Fitting a nanobody to an acidic face of a glutaredoxin family protein

How does a binder grip a surface where charged and greasy side chains lie side by side? Carboxylates need water or a polar partner, while hydrocarbon prefers to be buried. Our target, a glutaredoxin family protein from Poribacteria bacterium, presents both, with a glutamate-rich helix beside largely hydrophobic strands.

Target sequence: MVQQEVIIYTKRGDISSELLKKRFNREGVKYKEFDVSTDAEARKEMLELSGGQDIVPVVVMGERVLVGLESGR

Starting nanobody: QVQLVESGGGPVEAGGSLRLSCAASGRTDSIKAMAWFRQAPGKEREFLSVLLWRRGVASIADSVKGRFTMSRDPAKITVYLQMNGLKPEDTAVYYCAALRRLPSNYLSIPEEYDDWGQGTQVTVSS

The predicted pose of the binder on its target:
């Protein structure tokens, strides 16, 4: 039913990933989370989307891919 | 190496709905994502949505969020675009496209897409 969500790749225990999720939850943003620490295919996808950067979170929102917290731009 | 065939276009009245389909064949095991674009006369191709194939989840362009949704049938290797509340401004040729590698930065760049369908015409009358 809900397939138009923000897509996030996160790692268990990563502080940036937890802060992002806390902000999304507070703001009512719906997202689908994939944990790269337990899902090897999700990790491959994350590395492609990030251009090879091994950094989380990676966020797909609309047409954009945001790596880490590019929100600090 | 991937063939894409769109269907389901046609005339529709404003306020109406259509569901487009895109069936993939050939080397479909190489598909990482599938997307919908459209091109109105005299305009450049416009990104509408992308579905990450293994995850089955989609991201939608802001311009059509709330009206268009994207989904898939993995058994048929097919993606769909459900279009509701159609307006004359939605008149365009709608294209299906596929990625064999996920690009960084933007998913909306047509030149990054490896395979394209021939397109299906949607014409929305007032």
């Amino acid at each position: 039913m809900v397939q138009q969500e923000v897509i996030i790749y996160t790692k268990r225990g990563d502080i940036s990933s937890e802060l992002l999720k806390k902000r999304f939850n507070r703001e009512g943003v719906k997202y689908k989370e994939f944990d790269v620490s337990t899902d090897a295919e999700a990790r491959k996808e994350m590395l492609e989307l990030s251009g090879g950067q091994d950094i989380v979170p990676v966020v797909v929102m609309g047409e954009r891919v945001l790596v880490g917290l590019e929100s600090g731009r | 190496q991937v063939q894409l065939v769109e269907s389901g276009g046609g005339p529709v009245e404003a306020g109406g709905s259509l569901r487009l389909s895109c069936a993939a064949s050939g080397r479909t095991d190489s598909i990482k994502a599938m997307a919908w674009f459209r091109q109105a006369p005299g305009k450049e191709r416009e990104f509408l949505s992308v579905l990450l194939w293994r995850r089955g989840v989609a991201s939608i362009a802001d311009s059509v969020k709330g009206r268009f949704t994207m989904s898939r049938d993995p058994a048929k290797i097919t993606v769909y675009l459900q279009m509701n509340g159609l307006k004359p401004e939605d008149t365009a040729v709608y294209y299906c496209a596929a990625l064999r590698r996920l690009p960084s930065n933007y998913l909306s760049i047509p030149e990054e897409y490896d395979d394209w369908g021939q397109g299906t015409q949607v014409t929305v009358s007032s």

Every structure and outcome here comes from computation, and no affinity has been measured. Residues are numbered sequentially along each chain, without an antibody numbering scheme.

At the start, the binder's CDR2 loop sets L52 and V57 against target I7, and pairs R55 with target D39 and E45. CDR3 makes backbone hydrogen bonds to target E63 and V65, while K32 in CDR1 pairs with target E48. Each step makes one or more swaps in the parent, meaning the best design so far.

1. What do R55E and G56N in CDR2, with N105S in CDR3, do to affinity? Result: They lower predicted affinity sharply, and the parent stays. The variant cannot be placed reliably on the target. The parent's R55 forms salt bridges with target D39 and E45, so a glutamate there would plausibly turn attraction into repulsion. The other swaps may share the blame.

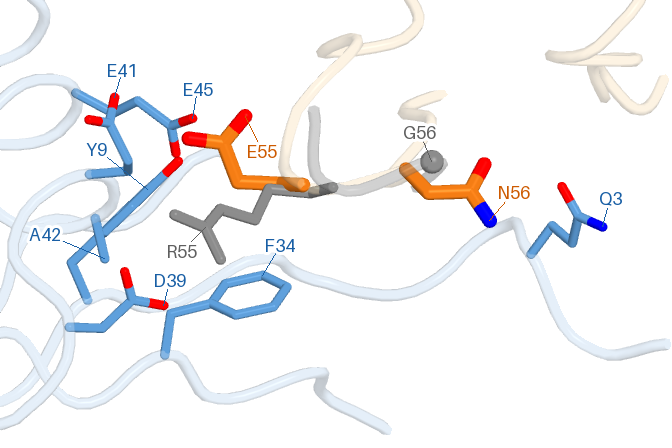
R55E and G56N are laid onto the parent's pose near target F34, D39 and E45, with old side chains gray, new ones orange and target residues blue. In every panel, a dashed line is a polar contact in that particular model; only those that persist from model to model count as bonds in the text.

2. Would the E112D variant, with a shorter acid in CDR3, be preferred over the parent? Result: Yes, it is predicted to bind better and becomes the parent. Neither side chain keeps a lasting contact with the target, so the contacts do not explain the gain.

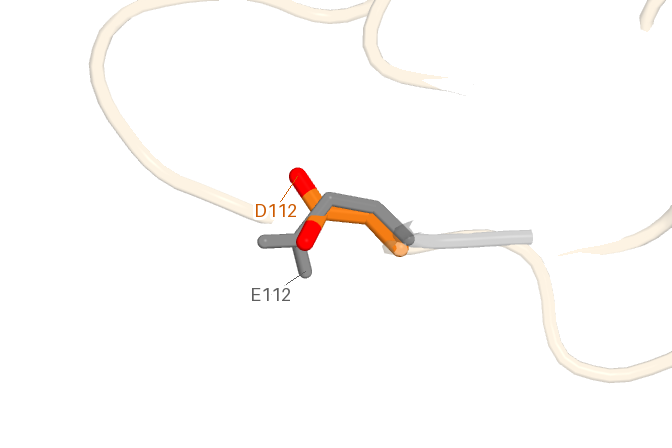
E112D is shown with no target residue near enough to draw.

3. If P103V were adopted in CDR3, would it be worth keeping? Result: No, modelled binding declines steeply. The proline only grazes target E48, L49 and V65, yet with valine no dependable binding arrangement emerges. Loop shape may matter more here than contact, since valine branches next to the backbone and favors extended conformations.

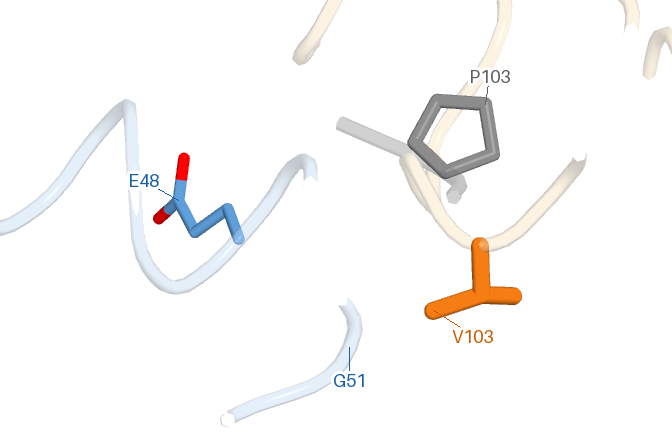
P103V appears beside target E48 and G51.

4. If L102I were made in CDR3, would you call the binder stronger or weaker? Result: Much weaker in the prediction, so leucine stays. It rests against target E45, E48 and L49, whereas the isoleucine variant finds no convincing fit. These side chains match in size and are similarly greasy, which suggests that branching closer to the backbone is the trouble.

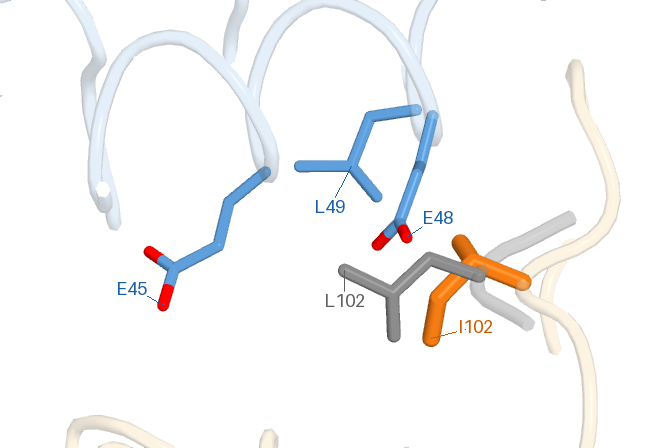
L102I is shown with target E45, E48 and L49.

5. What do G56D and S59A in CDR2, with P103R in CDR3, do to affinity? Result: They greatly lower computed affinity and are dropped. The variant's placement is uncertain. Alanine lacks the hydroxyl with which binder S59 bonds to the backbone of target G62, and the other swaps put charges in place of glycine and proline, both of which shape loops. We cannot separate these effects.

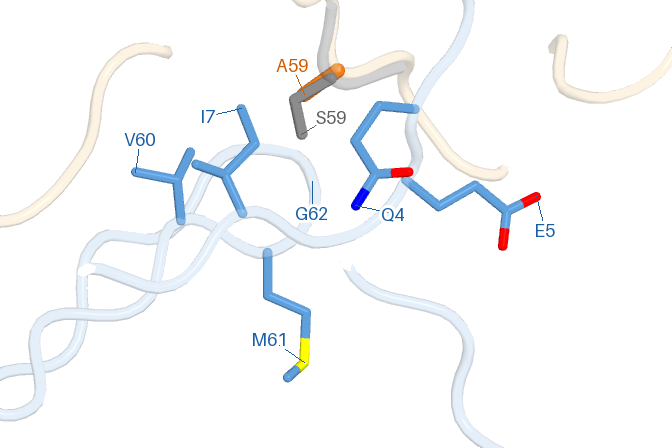
S59A is shown near target I7, V60 and G62.

6. Would a variant with L52R and G56I in CDR2 and Y106R in CDR3 be preferred? Result: No, the parent is expected to bind far better. Its L52 touches target I7 and its Y106 lies against target E63 and R64, while the variant has no reliable position. Arginine may sound apt for an acidic target, but burying a charge beside isoleucine could be costly. That swap is not tested alone.

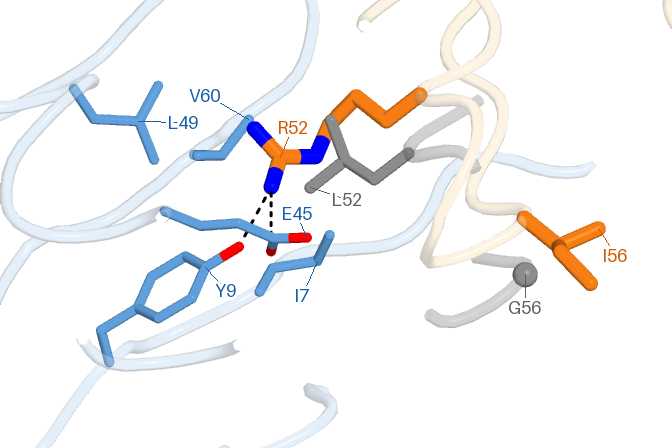
L52R and G56I appear with target I7, Y9, E45 and L49.

7. Would R54V and S59M in CDR2, with Y106H in CDR3, be worth keeping? Result: No, predicted binding falls heavily, and no trustworthy complex emerges. Valine cannot reproduce the salt bridge from binder R54 to target E41, nor methionine the serine's hydrogen bond to target G62. Either loss could matter, as could the smaller ring beside target E63 and R64.

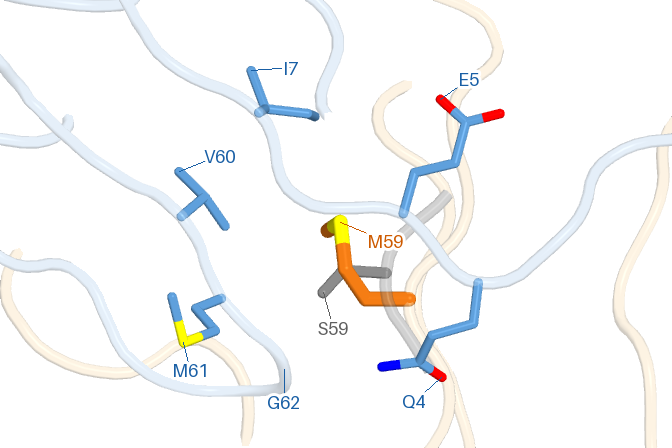
S59M is shown near target I7, V60 and G62.

8. If V57A were made in CDR2, would the binder be stronger or weaker? Result: Neither; predicted binding is comparable, and the parent stays. Valine touches target I7, K32 and F34, and alanine still reaches I7 and F34. A methyl group seems enough for this hydrophobic patch.

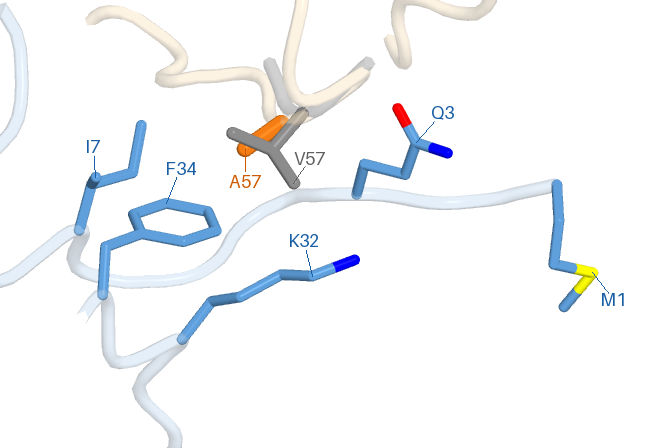
V57A appears with target I7, K32 and F34.

9. What does V57A do to affinity when joined by Y106T and P110V in CDR3? Result: Together they raise predicted affinity, and all are carried forward. Binder T106 trades the tyrosine's packing against target E63 and R64 for a hydrogen bond to the E63 backbone. Binder A57 keeps the valine's contacts, and position 110 has no regular partner before or after. Elsewhere, binder F47 meets target G62, and binder S59 gains contact with target I7 and a bond to the V60 backbone, though binder R55 lets go of target A42 and E45. Smaller side chains may allow a closer seat on the strands, but no single swap earns the credit.

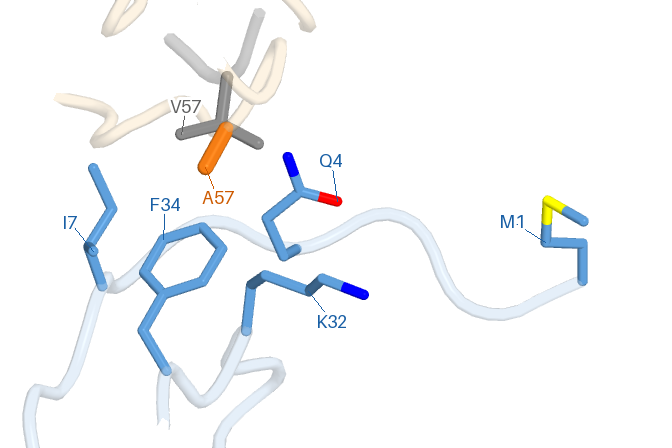
V57A is shown near target Q4, I7, K32 and F34.

10. Would a variant with A57L and S59N in CDR2 and S104D in CDR3 be preferred? Result: No, the parent binds far better in the model, and the variant has no clear placement. Leucine may crowd target I7 and F34, while asparagine may spoil the serine's bonds to target V60 and G62. Aspartate also brings negative charge near target E48. Any of these could contribute.

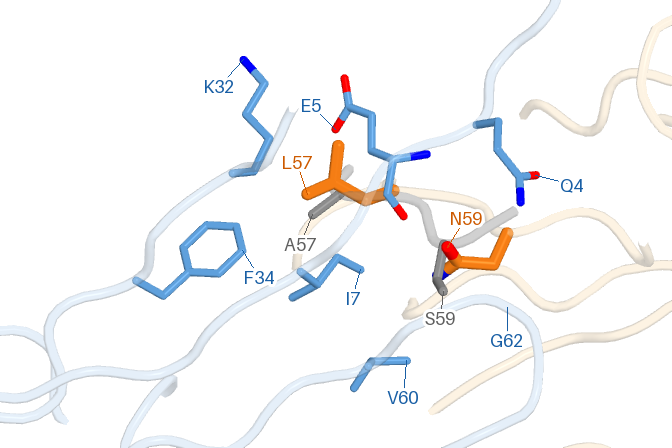
S59N and A57L appear with target I7, F34, V60 and G62.

11. If N105L were adopted in CDR3, would it be worth keeping? Result: Yes, predicted binding improves, giving a new parent. The hydrogen bonds to target L49 and V65 run backbone to backbone and survive, while leucine adds packing against target S50. Binder S104 also gains a bond to the backbone of target E48, although binder K32 loses its salt bridge to that residue. The added contacts plausibly outweigh the loss.

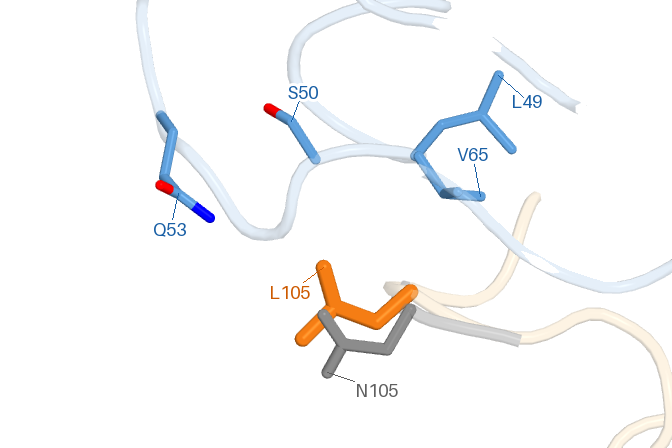
N105L is shown with target L49, S50, Q53 and V65.

12. With W53M in CDR2, plus L102S and the reversal L105N in CDR3, is the binder stronger or weaker? Result: Stronger by prediction, and this becomes the parent. The binder shifts on the target. Its M53 backbone bonds to target E45, where tryptophan had no consistent contact, and its S102 replaces leucine's packing with a bond to the backbone of target E48. Binder N105 keeps the bond to target V65 but gives up L49 and S50. Binder K32 regains target E48, and binder L52 moves from target I7 to E45, while binder F47 and R54 lose target G62 and D39, respectively. A better fit along the helix may explain the gain, which belongs to the set and does not show that asparagine beats leucine.

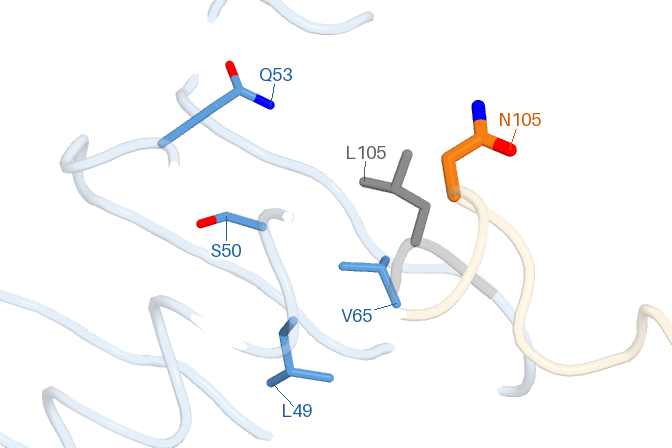
L105N is shown with target L49, S50, Q53 and V65.

13. What does A57F in CDR2 do to affinity? Result: It lowers modelled affinity greatly, so alanine stays. The ring keeps contact with target I7 and F34 and adds target K32. However, binder M53 loses its bond to target E45, and binder I60 leaves target Q4. Extra bulk here may prop the neighboring surfaces apart.

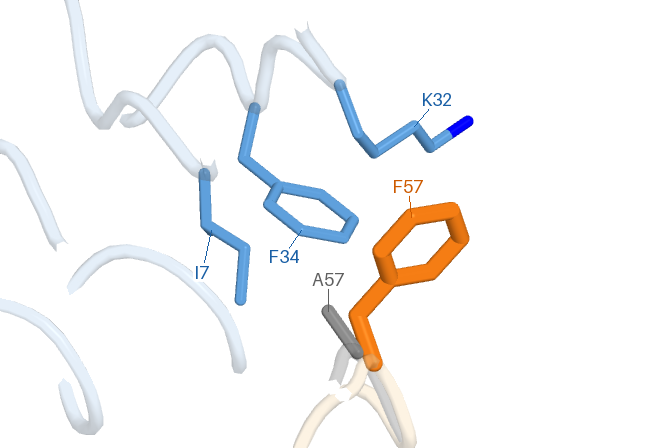
A57F appears with target I7, K32 and F34.

14. Would a variant with M53A in CDR2 and P103N and T106K in CDR3 be preferred? Result: No; neither design is predicted to bind better, and the parent stays. Binder A53 keeps the backbone bond to target E45, which suggests that a long side chain is unnecessary. Binder N103 loses the proline's contact with target L49, and binder K106 leaves target E63 to sit near the like-charged R64. Binder S102 loses its bond to target E48, and binder L107 its packing against target E63. The contacts do not explain why so little changes overall.

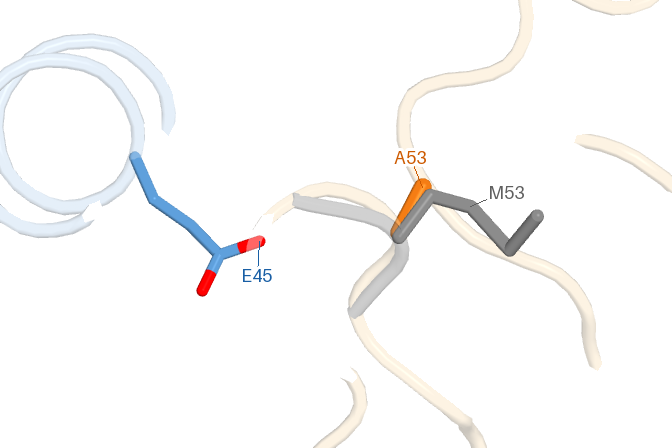
M53A is shown beside target E45.

15. Would R54K and S59Y in CDR2, with L107G in CDR3, be worth keeping? Result: No, computed binding declines severely, leaving no credible arrangement. The parent's R54 bridges target E41 and E48, which lysine's smaller charged group may do less well. Tyrosine adds bulk where serine bonds to target G62, and glycine removes the side chain lying against target E63 and V65. Their individual costs are unknown.

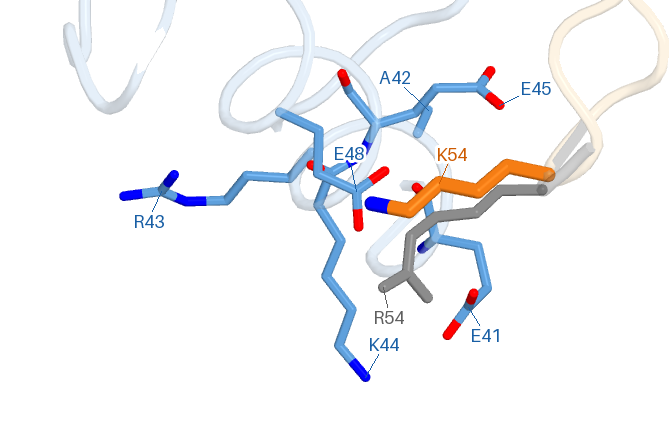
R54K is laid onto the parent's pose near target E41, K44, E45 and E48.

16. If P103K were made in CDR3, would you call the binder stronger or weaker? Result: Far weaker, as predicted, so proline stays. Lysine loses the contact with target L49 and finds no lasting partner, despite target E48 nearby. Binder S102 also loses its bond to that glutamate's backbone. The same losses accompany asparagine in step 14 with no net penalty, so these contacts alone cannot explain the drop.

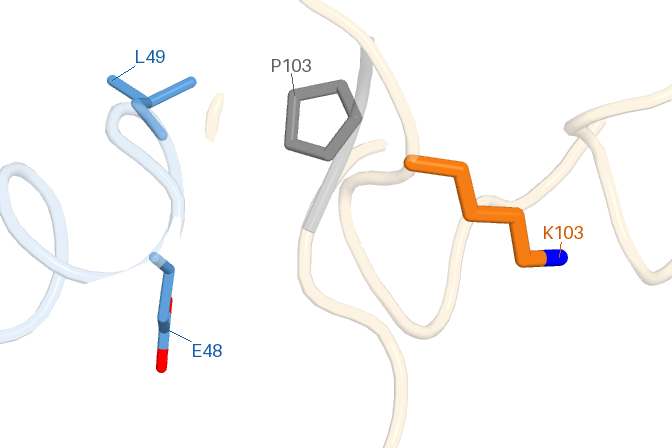
P103K appears with target E48 and L49.

17. What does R54E in CDR2 do to affinity? Result: It lowers predicted affinity, and the parent stays. Glutamate gains a salt bridge with target K44, but forfeits arginine's bridges to target E41 and E48 and sits close to E41's negative charge. Binder M53 also loses its bond to target E45. The helix's acids appear to count for more than its lysine.

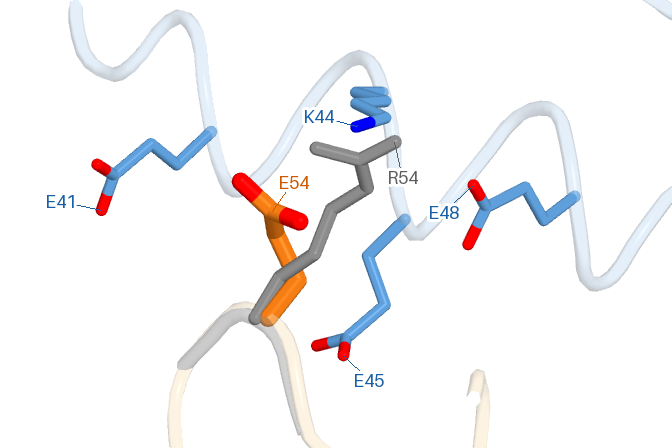
R54E is shown with target E41, K44, E45 and E48.

The best design comes from step 12 and is predicted to bind far better than the start. It carries W53M, V57A, L102S, Y106T, P110V and E112D.

Final sequence: QVQLVESGGGPVEAGGSLRLSCAASGRTDSIKAMAWFRQAPGKEREFLSVLLMRRGAASIADSVKGRFTMSRDPAKITVYLQMNGLKPEDTAVYYCAALRRSPSNTLSIVEDYDDWGQGTQVTVSS

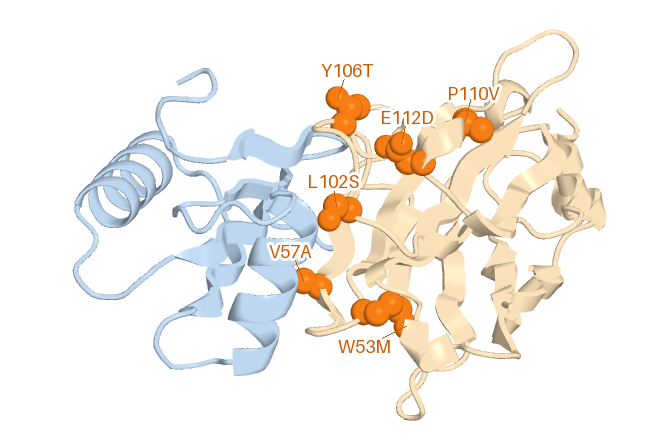
The whole final complex shows the target in pale blue and the binder in pale orange, with side chains that differ from the start as orange spheres.

So what does this target want? Along its acidic helix and adjoining loop, the predictions favor well-placed positive charges: binder K32 for target E48, binder R54 for target E41 and E48, and binder R55 for target D39. Against target I7 and F34, they favor a small hydrophobic side chain, alanine or valine, at binder position 57. Binder S59 offers a compact hydrogen bond donor to target G62, and every variant replacing it fares badly, though always alongside other swaps.

In CDR3, the favored design bonds the backbones of N105 and L107 to target V65 and E63, with the binder's L107 side chain, T106 and S108 filling in around E63. Small polar residues at binder positions 102 and 106 are supported only in combinations. The predictions argue against a bulky ring at binder position 57, an acid at 54 and possibly 55, isoleucine at 102, and valine or lysine at 103.